# Reshaping an antibody interface on chaperone NapD

Target, chaperone NapD: MNISGVVVHTLPENAAALQEQIAALAGVEVHATQDDGRMVITIEDTPEIGPAETLMQVQNLPGVLSAAMIYNYCDE

Starting antibody Fv, the first parent, as VH then VL, with residues counted sequentially along each chain: VH: QVQLVESGPALVKPTQTLTLTCSFSGFSVSIDEINVSWIRQPPGKALEWLALILIQNYKSYSSSLKTRLTISKDTSKSQVVLTMTNMDPVDTATYYCARLAQLEDGTPLTADLWGRGTLVTVSS VL: QPVLTQPPSASGTPGQRVTISCSGSSSNPRILGISWYQQVPGTAPKLLIYGNTKRASGVPDRFSGSKSATSASLAISGLQSEDEADYYCAALVVGDGIAYVFGGGTKLTVL

The predicted pose of the binder on its target:
Amino acid sequence: MNISGVVVHTLPENAAALQEQIAALAGVEVHATQDDGRMVITIEDTPEIGPAETLMQVQNLPGVLSAAMIYNYCDE
Amino acid sequence: QVQLVESGPALVKPTQTLTLTCSFSGFSVSIDEINVSWIRQPPGKALEWLALILIQNYKSYSSSLKTRLTISKDTSKSQVVLTMTNMDPVDTATYYCARLAQLEDGTPLTADLWGRGTLVTVSS
Amino acid sequence: QPVLTQPPSASGTPGQRVTISCSGSSSNPRILGISWYQQVPGTAPKLLIYGNTKRASGVPDRFSGSKSATSASLAISGLQSEDEADYYCAALVVGDGIAYVFGGGTKLTVL
């Protein structure tokens, strides 16, 4: 299992809609949101694409100001 | 040589607000790029996690204490600040700050570097 | 918040092997890799093990970590009198937010 932790920053007014779009991406879970438009997500491998490609998809969503990886975890 | 040092008052009266600082020195990067956590330990008792602040300014607080805690970074002073309101004698503890770091690719954030701790006594 | 459970105490005699367990109380939050800390009275905790099994720099190989599906263990082989300390497990936990959760600690007595 390979899990990457990512902090995503959006404008607060966009956060609820973007949270739904981000959660719909394969291998992505949204775990926490803050009133200032920050959220923590986890990205797991899928059979089709790796976490780096998924992170790029998040970064490219309209309304995402930034997305930065804070850790990765690989369970044997 | 990287170092974290906690500072704040040794004595606080009940109901007062506690402000603690964690000062960073010897780091090659800005504290904006460092994940930090506060942990406390009442005398003779277990470690208790209080709060964390991650890169990109993501903040999280212990659920039992979240209404009393505020964590922030002061980049210009290379400090992380913890504020805890409405202090009570049960809050008497040694307060630690620690860096949360990924020590090896594929491992999670770990509290690998700790300050020496600062004892805060809450007494009337 | 998820709770990590440790036995409150453990004991052994010099030369023995002692294990200390750490288990989570919740099945829903993701507990990401167990770390282990040694705390000698009056000092800050010292990292022993991270990522379930990896020894921190300078930690003797008589300290080892292991993980099963539901729990983690710290093993101390060749027990020495200076190993008498408090031991804590901890983990980054991802659930309703991110937290760095500690177990309740285990007081190890060397008899």

Every structure and every effect described here is computed, with the effects judged from the predicted binding interface; nothing has been measured.

## CDR-H2 of VH

Q: What does arginine in place of Lys59 do in VH?

A: This substitution is predicted to be harmless, leaving the variant about level with the parent, which stays as it is. Lys59 sits in CDR-H2 and reaches the target's Gln34 through a hydrogen bond from its own backbone. Arg59 keeps that bond. The new side chain brings its positive charge near the target's Arg38, but lysine is positively charged too, so the overall character of the position probably changes little.

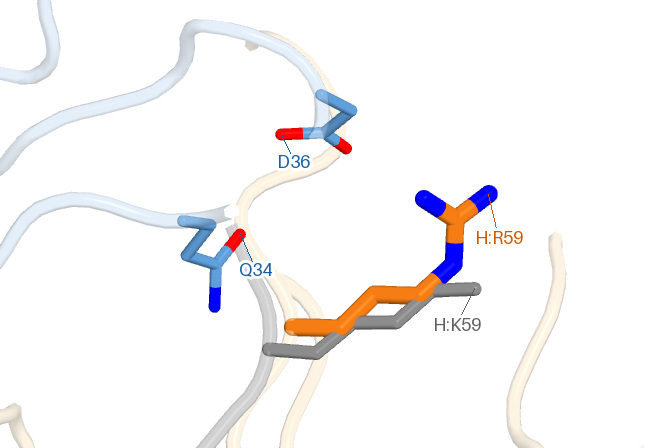
Arginine in place of VH Lys59, with the old side chain in gray, the new one in orange and the target's Gln34 and Asp36 in blue. Here and below, any dashes link polar atoms that lie close in one sampled model; the text counts only contacts that most of the models share.

Q: One position earlier in CDR-H2, what follows from phenylalanine in place of Tyr58 in VH?

A: The substitution is predicted to stabilize the complex, and the variant becomes the parent. Tyr58 lies against the target's Val7, Gln34 and Val40. Phe58 keeps those neighbors and adds Ala32, Thr33, Arg38 and Met39. Elsewhere, VH Leu54 now meets Val7, and VL Gly97 forms a backbone-to-backbone hydrogen bond with His31. A likely reason is that losing the polar hydroxyl while keeping the aromatic ring suits this largely nonpolar surface.

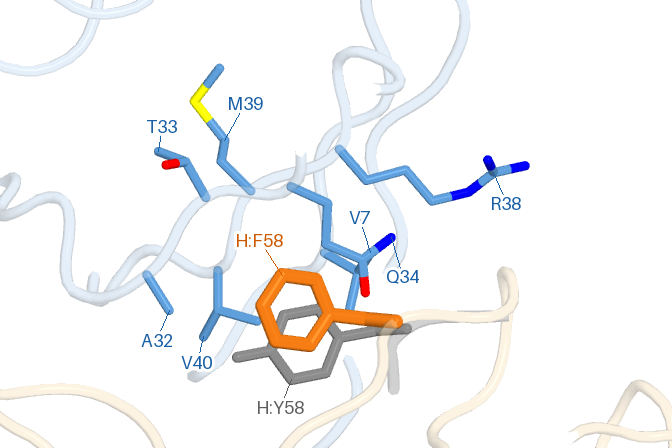
Phenylalanine in place of VH Tyr58, with the target's Val7, Ala32, Thr33, Gln34, Arg38, Met39 and Val40.

Q: Also in CDR-H2, how does isoleucine in place of Leu54 in VH compare?

A: It is expected to be harmless: the variant ranks about equal to the parent, and Leu54 is kept. Leucine touches the target's Val7; isoleucine touches Val7 and Ile70 as well. The extra contact brings no clear predicted gain. Both side chains are nonpolar and similar in size, which probably explains why the exchange matters so little.

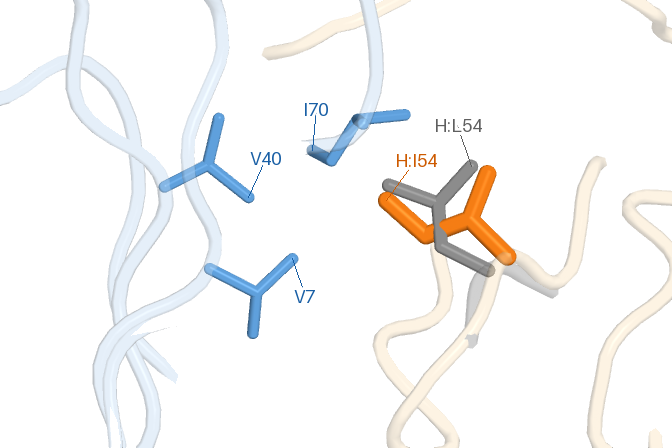
Isoleucine in place of VH Leu54, with the target's Val7, Val40 and Ile70.

## CDR-L3 of VL

Q: On the other chain, what does isoleucine in place of Leu92 do in VL?

A: This variant is predicted to be harmful, so the parent is unchanged. Leu92 sits in CDR-L3 with its side chain against the ring of the target's Tyr71. Ile92 makes only slight contact there, and VH Leu54 also loses its touch on Val7. Isoleucine is as nonpolar as leucine but branches differently, so the fit against Tyr71 may be what suffers.

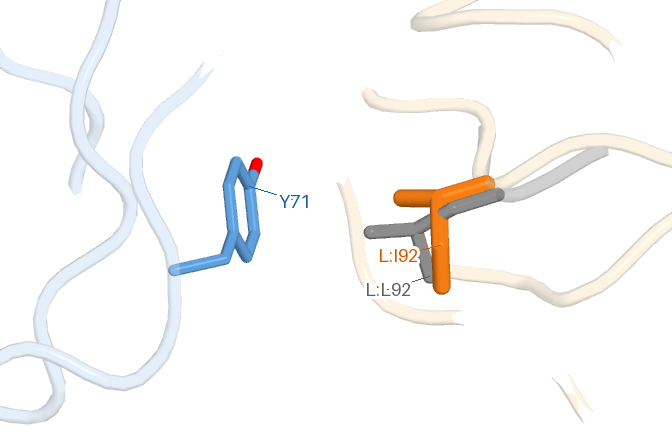
Isoleucine in place of VL Leu92, with the target's Tyr71.

Q: What if methionine takes the place of Leu92 in VL instead?

A: Methionine is also predicted to destabilize the complex, and leucine stays in the parent. Unlike isoleucine, Met92 keeps its contact with the target's Tyr71. The recorded change lies elsewhere: VH Leu54 leaves Val7 and meets Ile70. The contacts do not settle why the variant does worse, though they suggest that touching Tyr71 with a nonpolar side chain is not enough. Leucine's particular shape may matter.

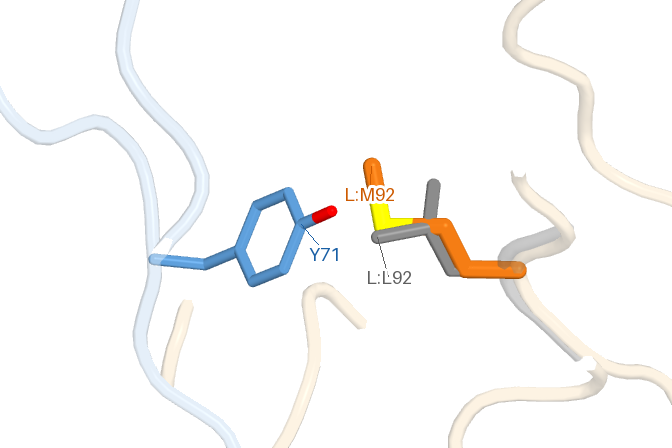
Methionine in place of VL Leu92, with the target's Tyr71.

## CDR-H3 and CDR-H2 of VH

Q: In CDR-H3, what does histidine in place of Gly106 do in VH?

A: The substitution is predicted to be harmful, and the parent keeps its glycine. Gly106 works entirely through its backbone, with hydrogen bonds to the target's Asn72 and Cys74. His106 keeps both and adds side-chain contact with Cys74, so the contacts alone do not explain the loss. One possibility is that a bulky side chain is poorly accommodated where glycine has none.

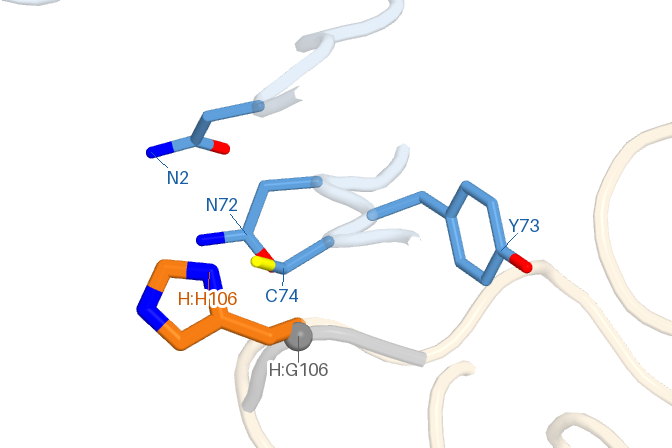
Histidine in place of VH Gly106, with the target's Asn2, Asn72, Tyr73 and Cys74.

Q: In CDR-H2, what follows from tyrosine in place of Ile55 in VH?

A: This variant is predicted to stabilize the complex by a large margin, and it becomes the parent. Ile55 rests against the target's Ile70. Tyr55 is instead modelled with a side-chain hydrogen bond to the backbone of Met69. Nearby, the backbone of VH Asn57 gains a hydrogen bond to Gln34, while Leu54 loses contact with Val7. Tyrosine is larger than isoleucine and adds a polar group to an aromatic ring, which may let it use this edge of the target more fully.

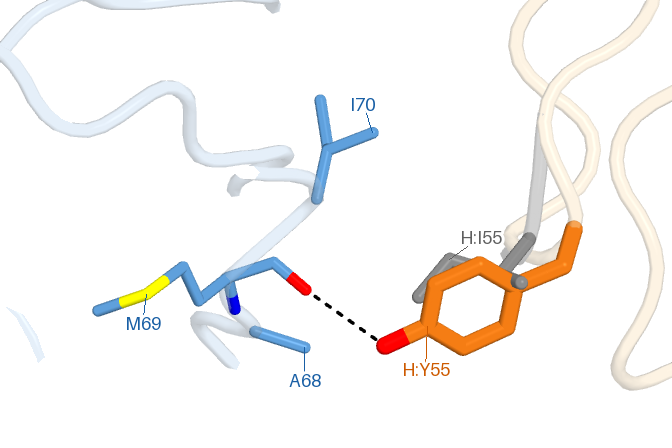
Tyrosine in place of VH Ile55, with the target's Ala68, Met69 and Ile70.

## CDR-L3 and CDR-H3

Q: In CDR-L3, what does aspartate in place of Val94 do in VL?

A: It is predicted to be strongly harmful, and the parent stays as it was. Val94 sits against the target's His31, and Asp94 remains against the same residue, so the list of contacts hardly changes. What changes is the chemistry: a small nonpolar side chain gives way to a negatively charged one of similar size. Burying that charge without a clear partner is a plausible cost.

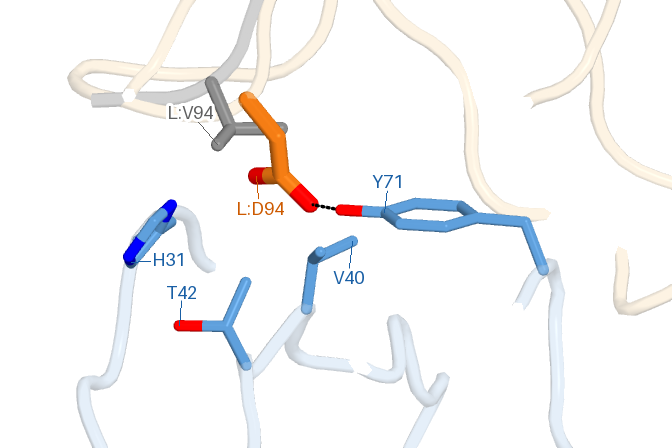
Aspartate in place of VL Val94, with the target's His31, Val40, Thr42 and Tyr71.

Q: In CDR-H3, how does tyrosine in place of Gln102 fare in VH?

A: The variant is predicted to destabilize the complex severely, so Gln102 remains. In the parent, Gln102 touches the target's Tyr71 and hydrogen-bonds to both the backbone and the side chain of Asn72. Tyr102 has more partners, lying against Ile70, Tyr71 and Asn72 and bonding to their backbones. Yet CDR-H2 loses ground: Asn57 gives up its backbone hydrogen bond to Gln34, and Phe58 leaves Thr33 and Arg38. The larger side chain may gain local contacts at the expense of the neighboring loop.

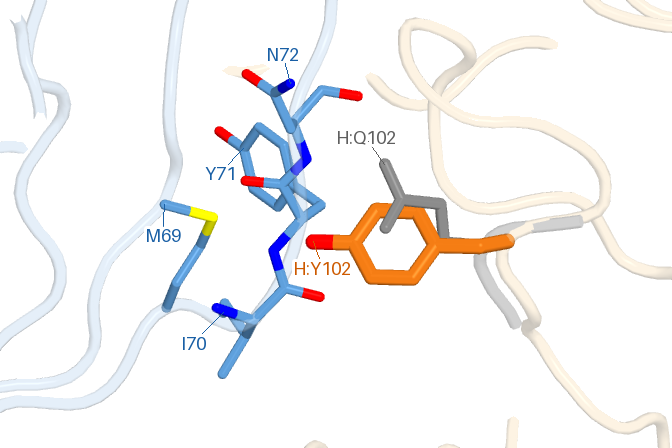
Tyrosine in place of VH Gln102, with the target's Met69, Ile70, Tyr71 and Asn72.

## The center of CDR-H2

Q: What does leucine in place of Phe58 do in VH?

A: Leucine is predicted to be strongly harmful, and the parent does not change. Phe58 spans seven target residues: Val7, Ala32, Thr33, Gln34, Arg38, Met39 and Val40. Leu58 keeps only Val7, Met39 and Val40, and VH Gln102 also loses contact with Tyr71. Leucine is nonpolar but smaller than phenylalanine and not aromatic, so it probably fills too little of this surface.

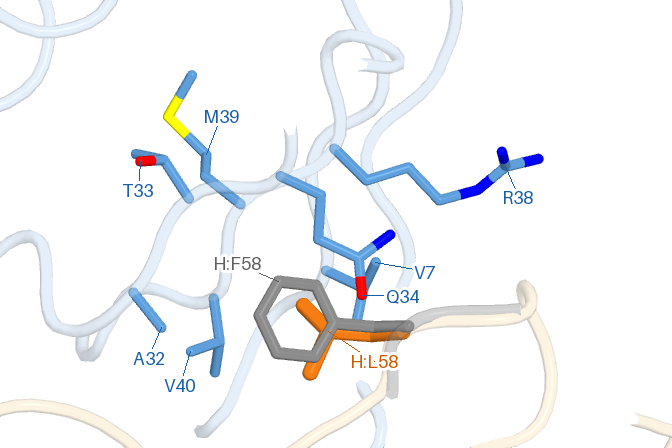
Leucine in place of VH Phe58, with the target's Val7, Ala32, Thr33, Gln34, Arg38, Met39 and Val40.

Q: And tyrosine in place of Phe58 in VH, which restores the residue of the starting design?

A: This variant too is expected to be far worse than the parent, which keeps phenylalanine. Tyr58 holds on to the target's Val7, Ala32, Gln34 and Val40 but loses Thr33, Arg38 and Met39; again Gln102 leaves Tyr71. Since the ring is still present, the added hydroxyl is the likely source of the trouble, in keeping with the earlier exchange in the opposite direction.

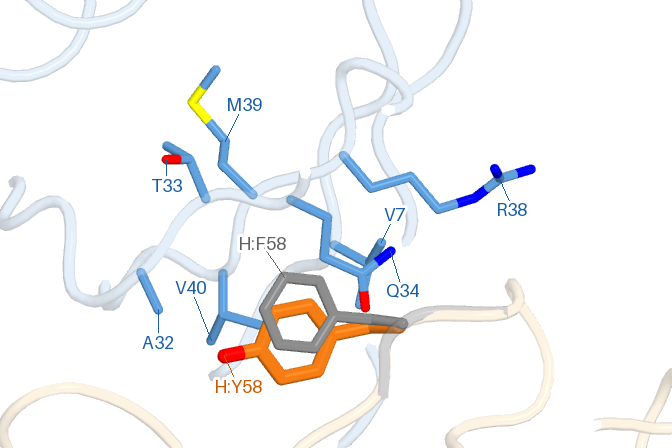
Tyrosine in place of VH Phe58, with the target's Val7, Ala32, Thr33, Gln34, Arg38, Met39 and Val40.

Q: Still in CDR-H2, what does isoleucine in place of Gln56 do in VH?

A: The substitution is predicted to be harmful, and Gln56 is retained. Gln56 lies against the target's Val7 and Ala68, bonds through its side chain to the backbone of Ala68, and bonds through its own backbone to Arg38. Ile56 keeps the backbone bond and Val7 and gains Ile70, but cannot make the side-chain hydrogen bond. Tyr55 also loses its bond to Met69. The loss of a polar side chain probably outweighs the extra nonpolar contact.

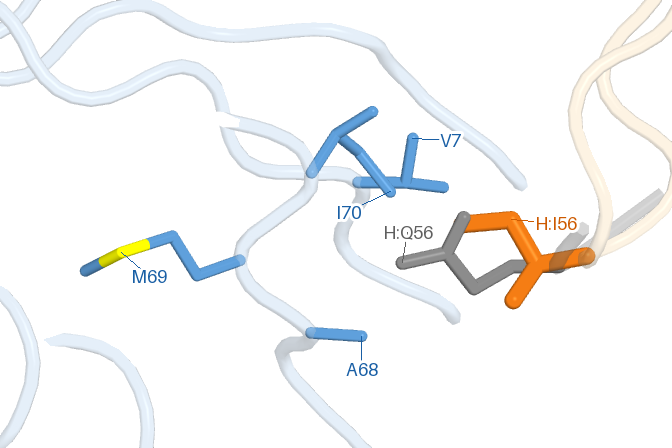
Isoleucine in place of VH Gln56, with the target's Val7, Ala68, Met69 and Ile70.

## CDR-L3 of VL beside the improved CDR-H2

Q: With Tyr55 now in the parent's VH, what does isoleucine in place of Leu92 do in VL?

A: It is predicted to destabilize the complex strongly, and the parent stands. As before, leucine's contact with the target's Tyr71 shrinks to a slight touch. This time no other contact change is recorded, which makes the weakened meeting with Tyr71 the most direct explanation available. Shape again seems to matter, because the two side chains are equally nonpolar and alike in size.

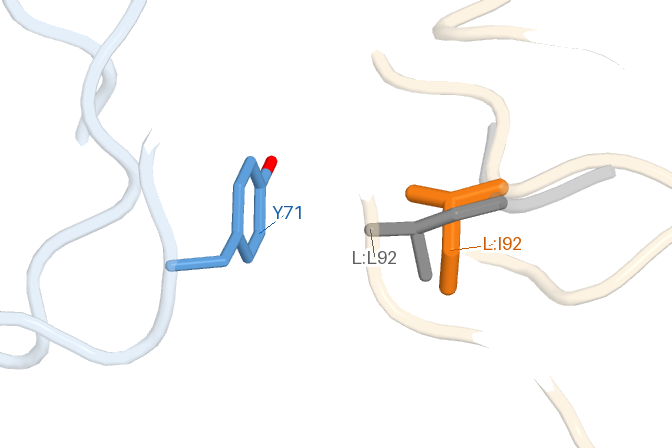
Isoleucine in place of VL Leu92 in the parent carrying VH Tyr55, with the target's Tyr71.

Q: What does leucine in place of Val94 do in VL?

A: Leucine is predicted to be strongly harmful here, leaving the parent as it was. Both Val94 and Leu94 lie against the target's His31, but with leucine the backbone of neighboring VL Gly95 loses its hydrogen bond to His31. Leucine is nonpolar like valine, only larger, so the extra bulk may push the loop away from its partner.

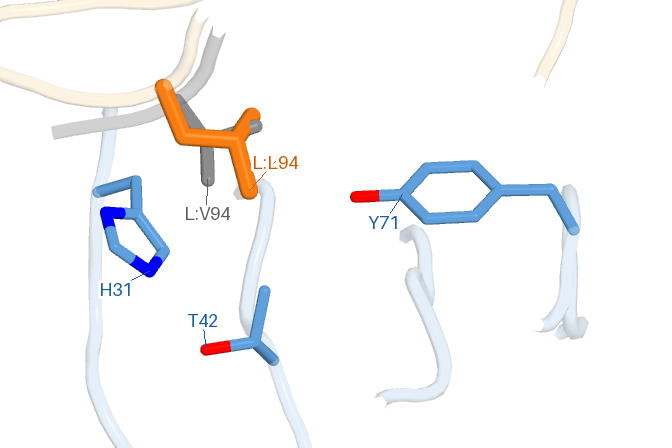
Leucine in place of VL Val94, with the target's His31, Thr42 and Tyr71.

## CDR-H1 and CDR-H3 of VH

Q: In CDR-H1, what does tyrosine in place of Asn35 do in VH?

A: The variant is predicted to be far worse than the parent, which keeps Asn35. Asparagine makes only marginal contact with the target's Ile70; Tyr35 settles firmly against it, and Tyr55 gains Ala68. In exchange, Tyr55 loses its bond to Met69, Gln56 leaves Val7, and the backbone of Asn57 loses its bond to Gln34. The much larger side chain probably disturbs CDR-H2 more than its own contact repays.

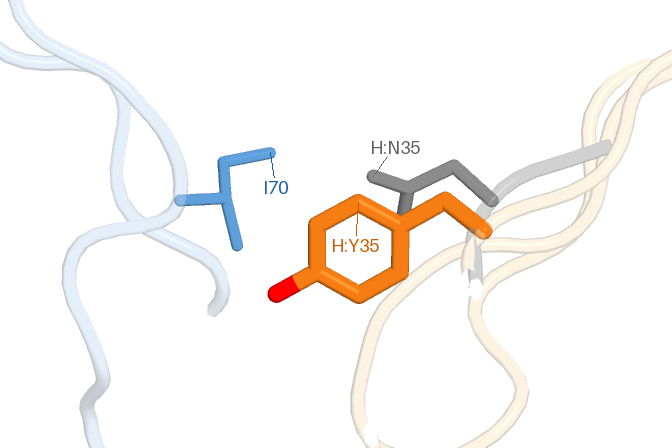
Tyrosine in place of VH Asn35, with the target's Ile70.

Q: In CDR-H3, what does glycine in place of Pro108 do in VH?

A: This substitution is predicted to be helpful, and the variant becomes the parent. Pro108 rests against the target's Tyr73. Gly108 gives up that contact for a backbone-to-backbone hydrogen bond with Asn72. Around it, Thr107 gains contact with Tyr73 and a side-chain bond to the backbone of Cys74. Gln102 shifts from Tyr71 to Asn72 and loses its bond to that residue's side chain, while Gly106 loses its backbone bond to Cys74. Glycine's small size may let the loop come closer to the target.

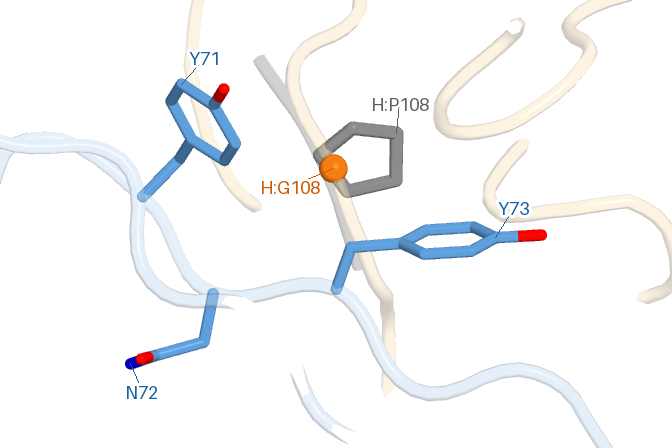
Glycine in place of VH Pro108, with the target's Tyr71, Asn72 and Tyr73.

Q: Next to it, what does glutamate in place of Leu109 do in VH?

A: Glutamate is predicted to be strongly harmful, and the parent is kept. Leu109 and Glu109 both lie against the target's Tyr71. With glutamate, Gly106 regains its backbone bonds to Asn72 and Cys74 and Gln102 regains its bond to the Asn72 side chain, but Thr107 loses both Tyr73 and Cys74. A negative charge against an aromatic ring, where a nonpolar side chain sat, is the likely problem.

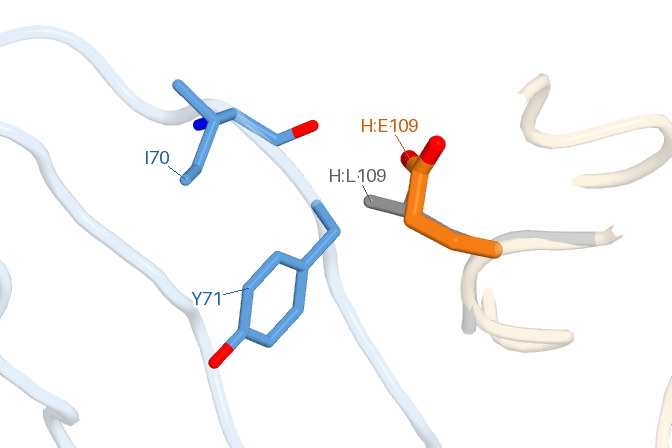
Glutamate in place of VH Leu109, with the target's Ile70 and Tyr71.

## The final complex

The best design overall carries three substitutions in VH: tyrosine in place of Ile55, phenylalanine in place of Tyr58, and glycine in place of Pro108. It is predicted to be far better than the starting design.

Final design, VH then VL: VH: QVQLVESGPALVKPTQTLTLTCSFSGFSVSIDEINVSWIRQPPGKALEWLALILYQNFKSYSSSLKTRLTISKDTSKSQVVLTMTNMDPVDTATYYCARLAQLEDGTGLTADLWGRGTLVTVSS VL: QPVLTQPPSASGTPGQRVTISCSGSSSNPRILGISWYQQVPGTAPKLLIYGNTKRASGVPDRFSGSKSATSASLAISGLQSEDEADYYCAALVVGDGIAYVFGGGTKLTVL

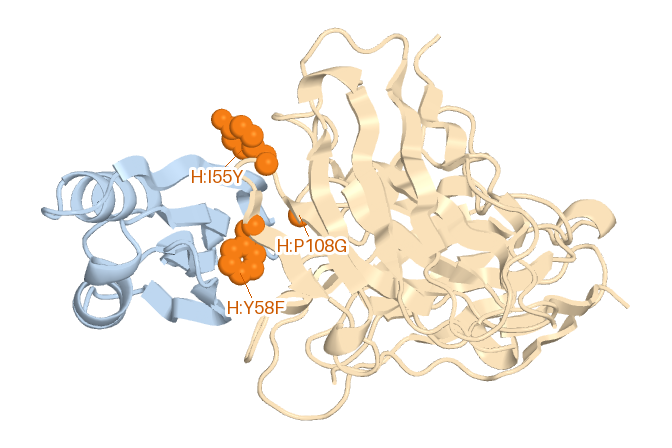
The whole final complex, with the target in pale blue, the binder in pale orange, and the side chains that differ from the start as orange spheres.

## What NapD wants from a binder

The predictions favor a nonpolar aromatic side chain at VH position 58, facing the target's strand residues from Val7 to Val40. Phenylalanine does better than tyrosine, which adds a hydroxyl, and better than leucine, which is smaller. At VH position 55, tyrosine is strongly favored over isoleucine. Its hydrogen bond to Met69 may not be the whole reason, since the final complex shows Tyr55 against Ile70 instead. At VH position 56, glutamine is preferred to isoleucine.

In CDR-H3, the predictions favor small glycines at positions 106 and 108, where the backbone does much of the work against Asn72. They also favor glutamine over bulkier tyrosine at position 102, and nonpolar leucine over charged glutamate at position 109, facing Tyr71.

In VL, leucine at position 92 suits Tyr71 better than isoleucine or methionine, and valine at position 94 suits His31 better than either a charged or a larger side chain.

The things to avoid are charge placed against Tyr71 or His31, and bulk added beside CDR-H2, as at VH positions 35 and 102. A longer list of contacts is a poor guide by itself: several variants gain contacts and are still predicted to be worse. VH positions 54 and 59 tolerate the similar residues tried there, so they offer little leverage on this evidence.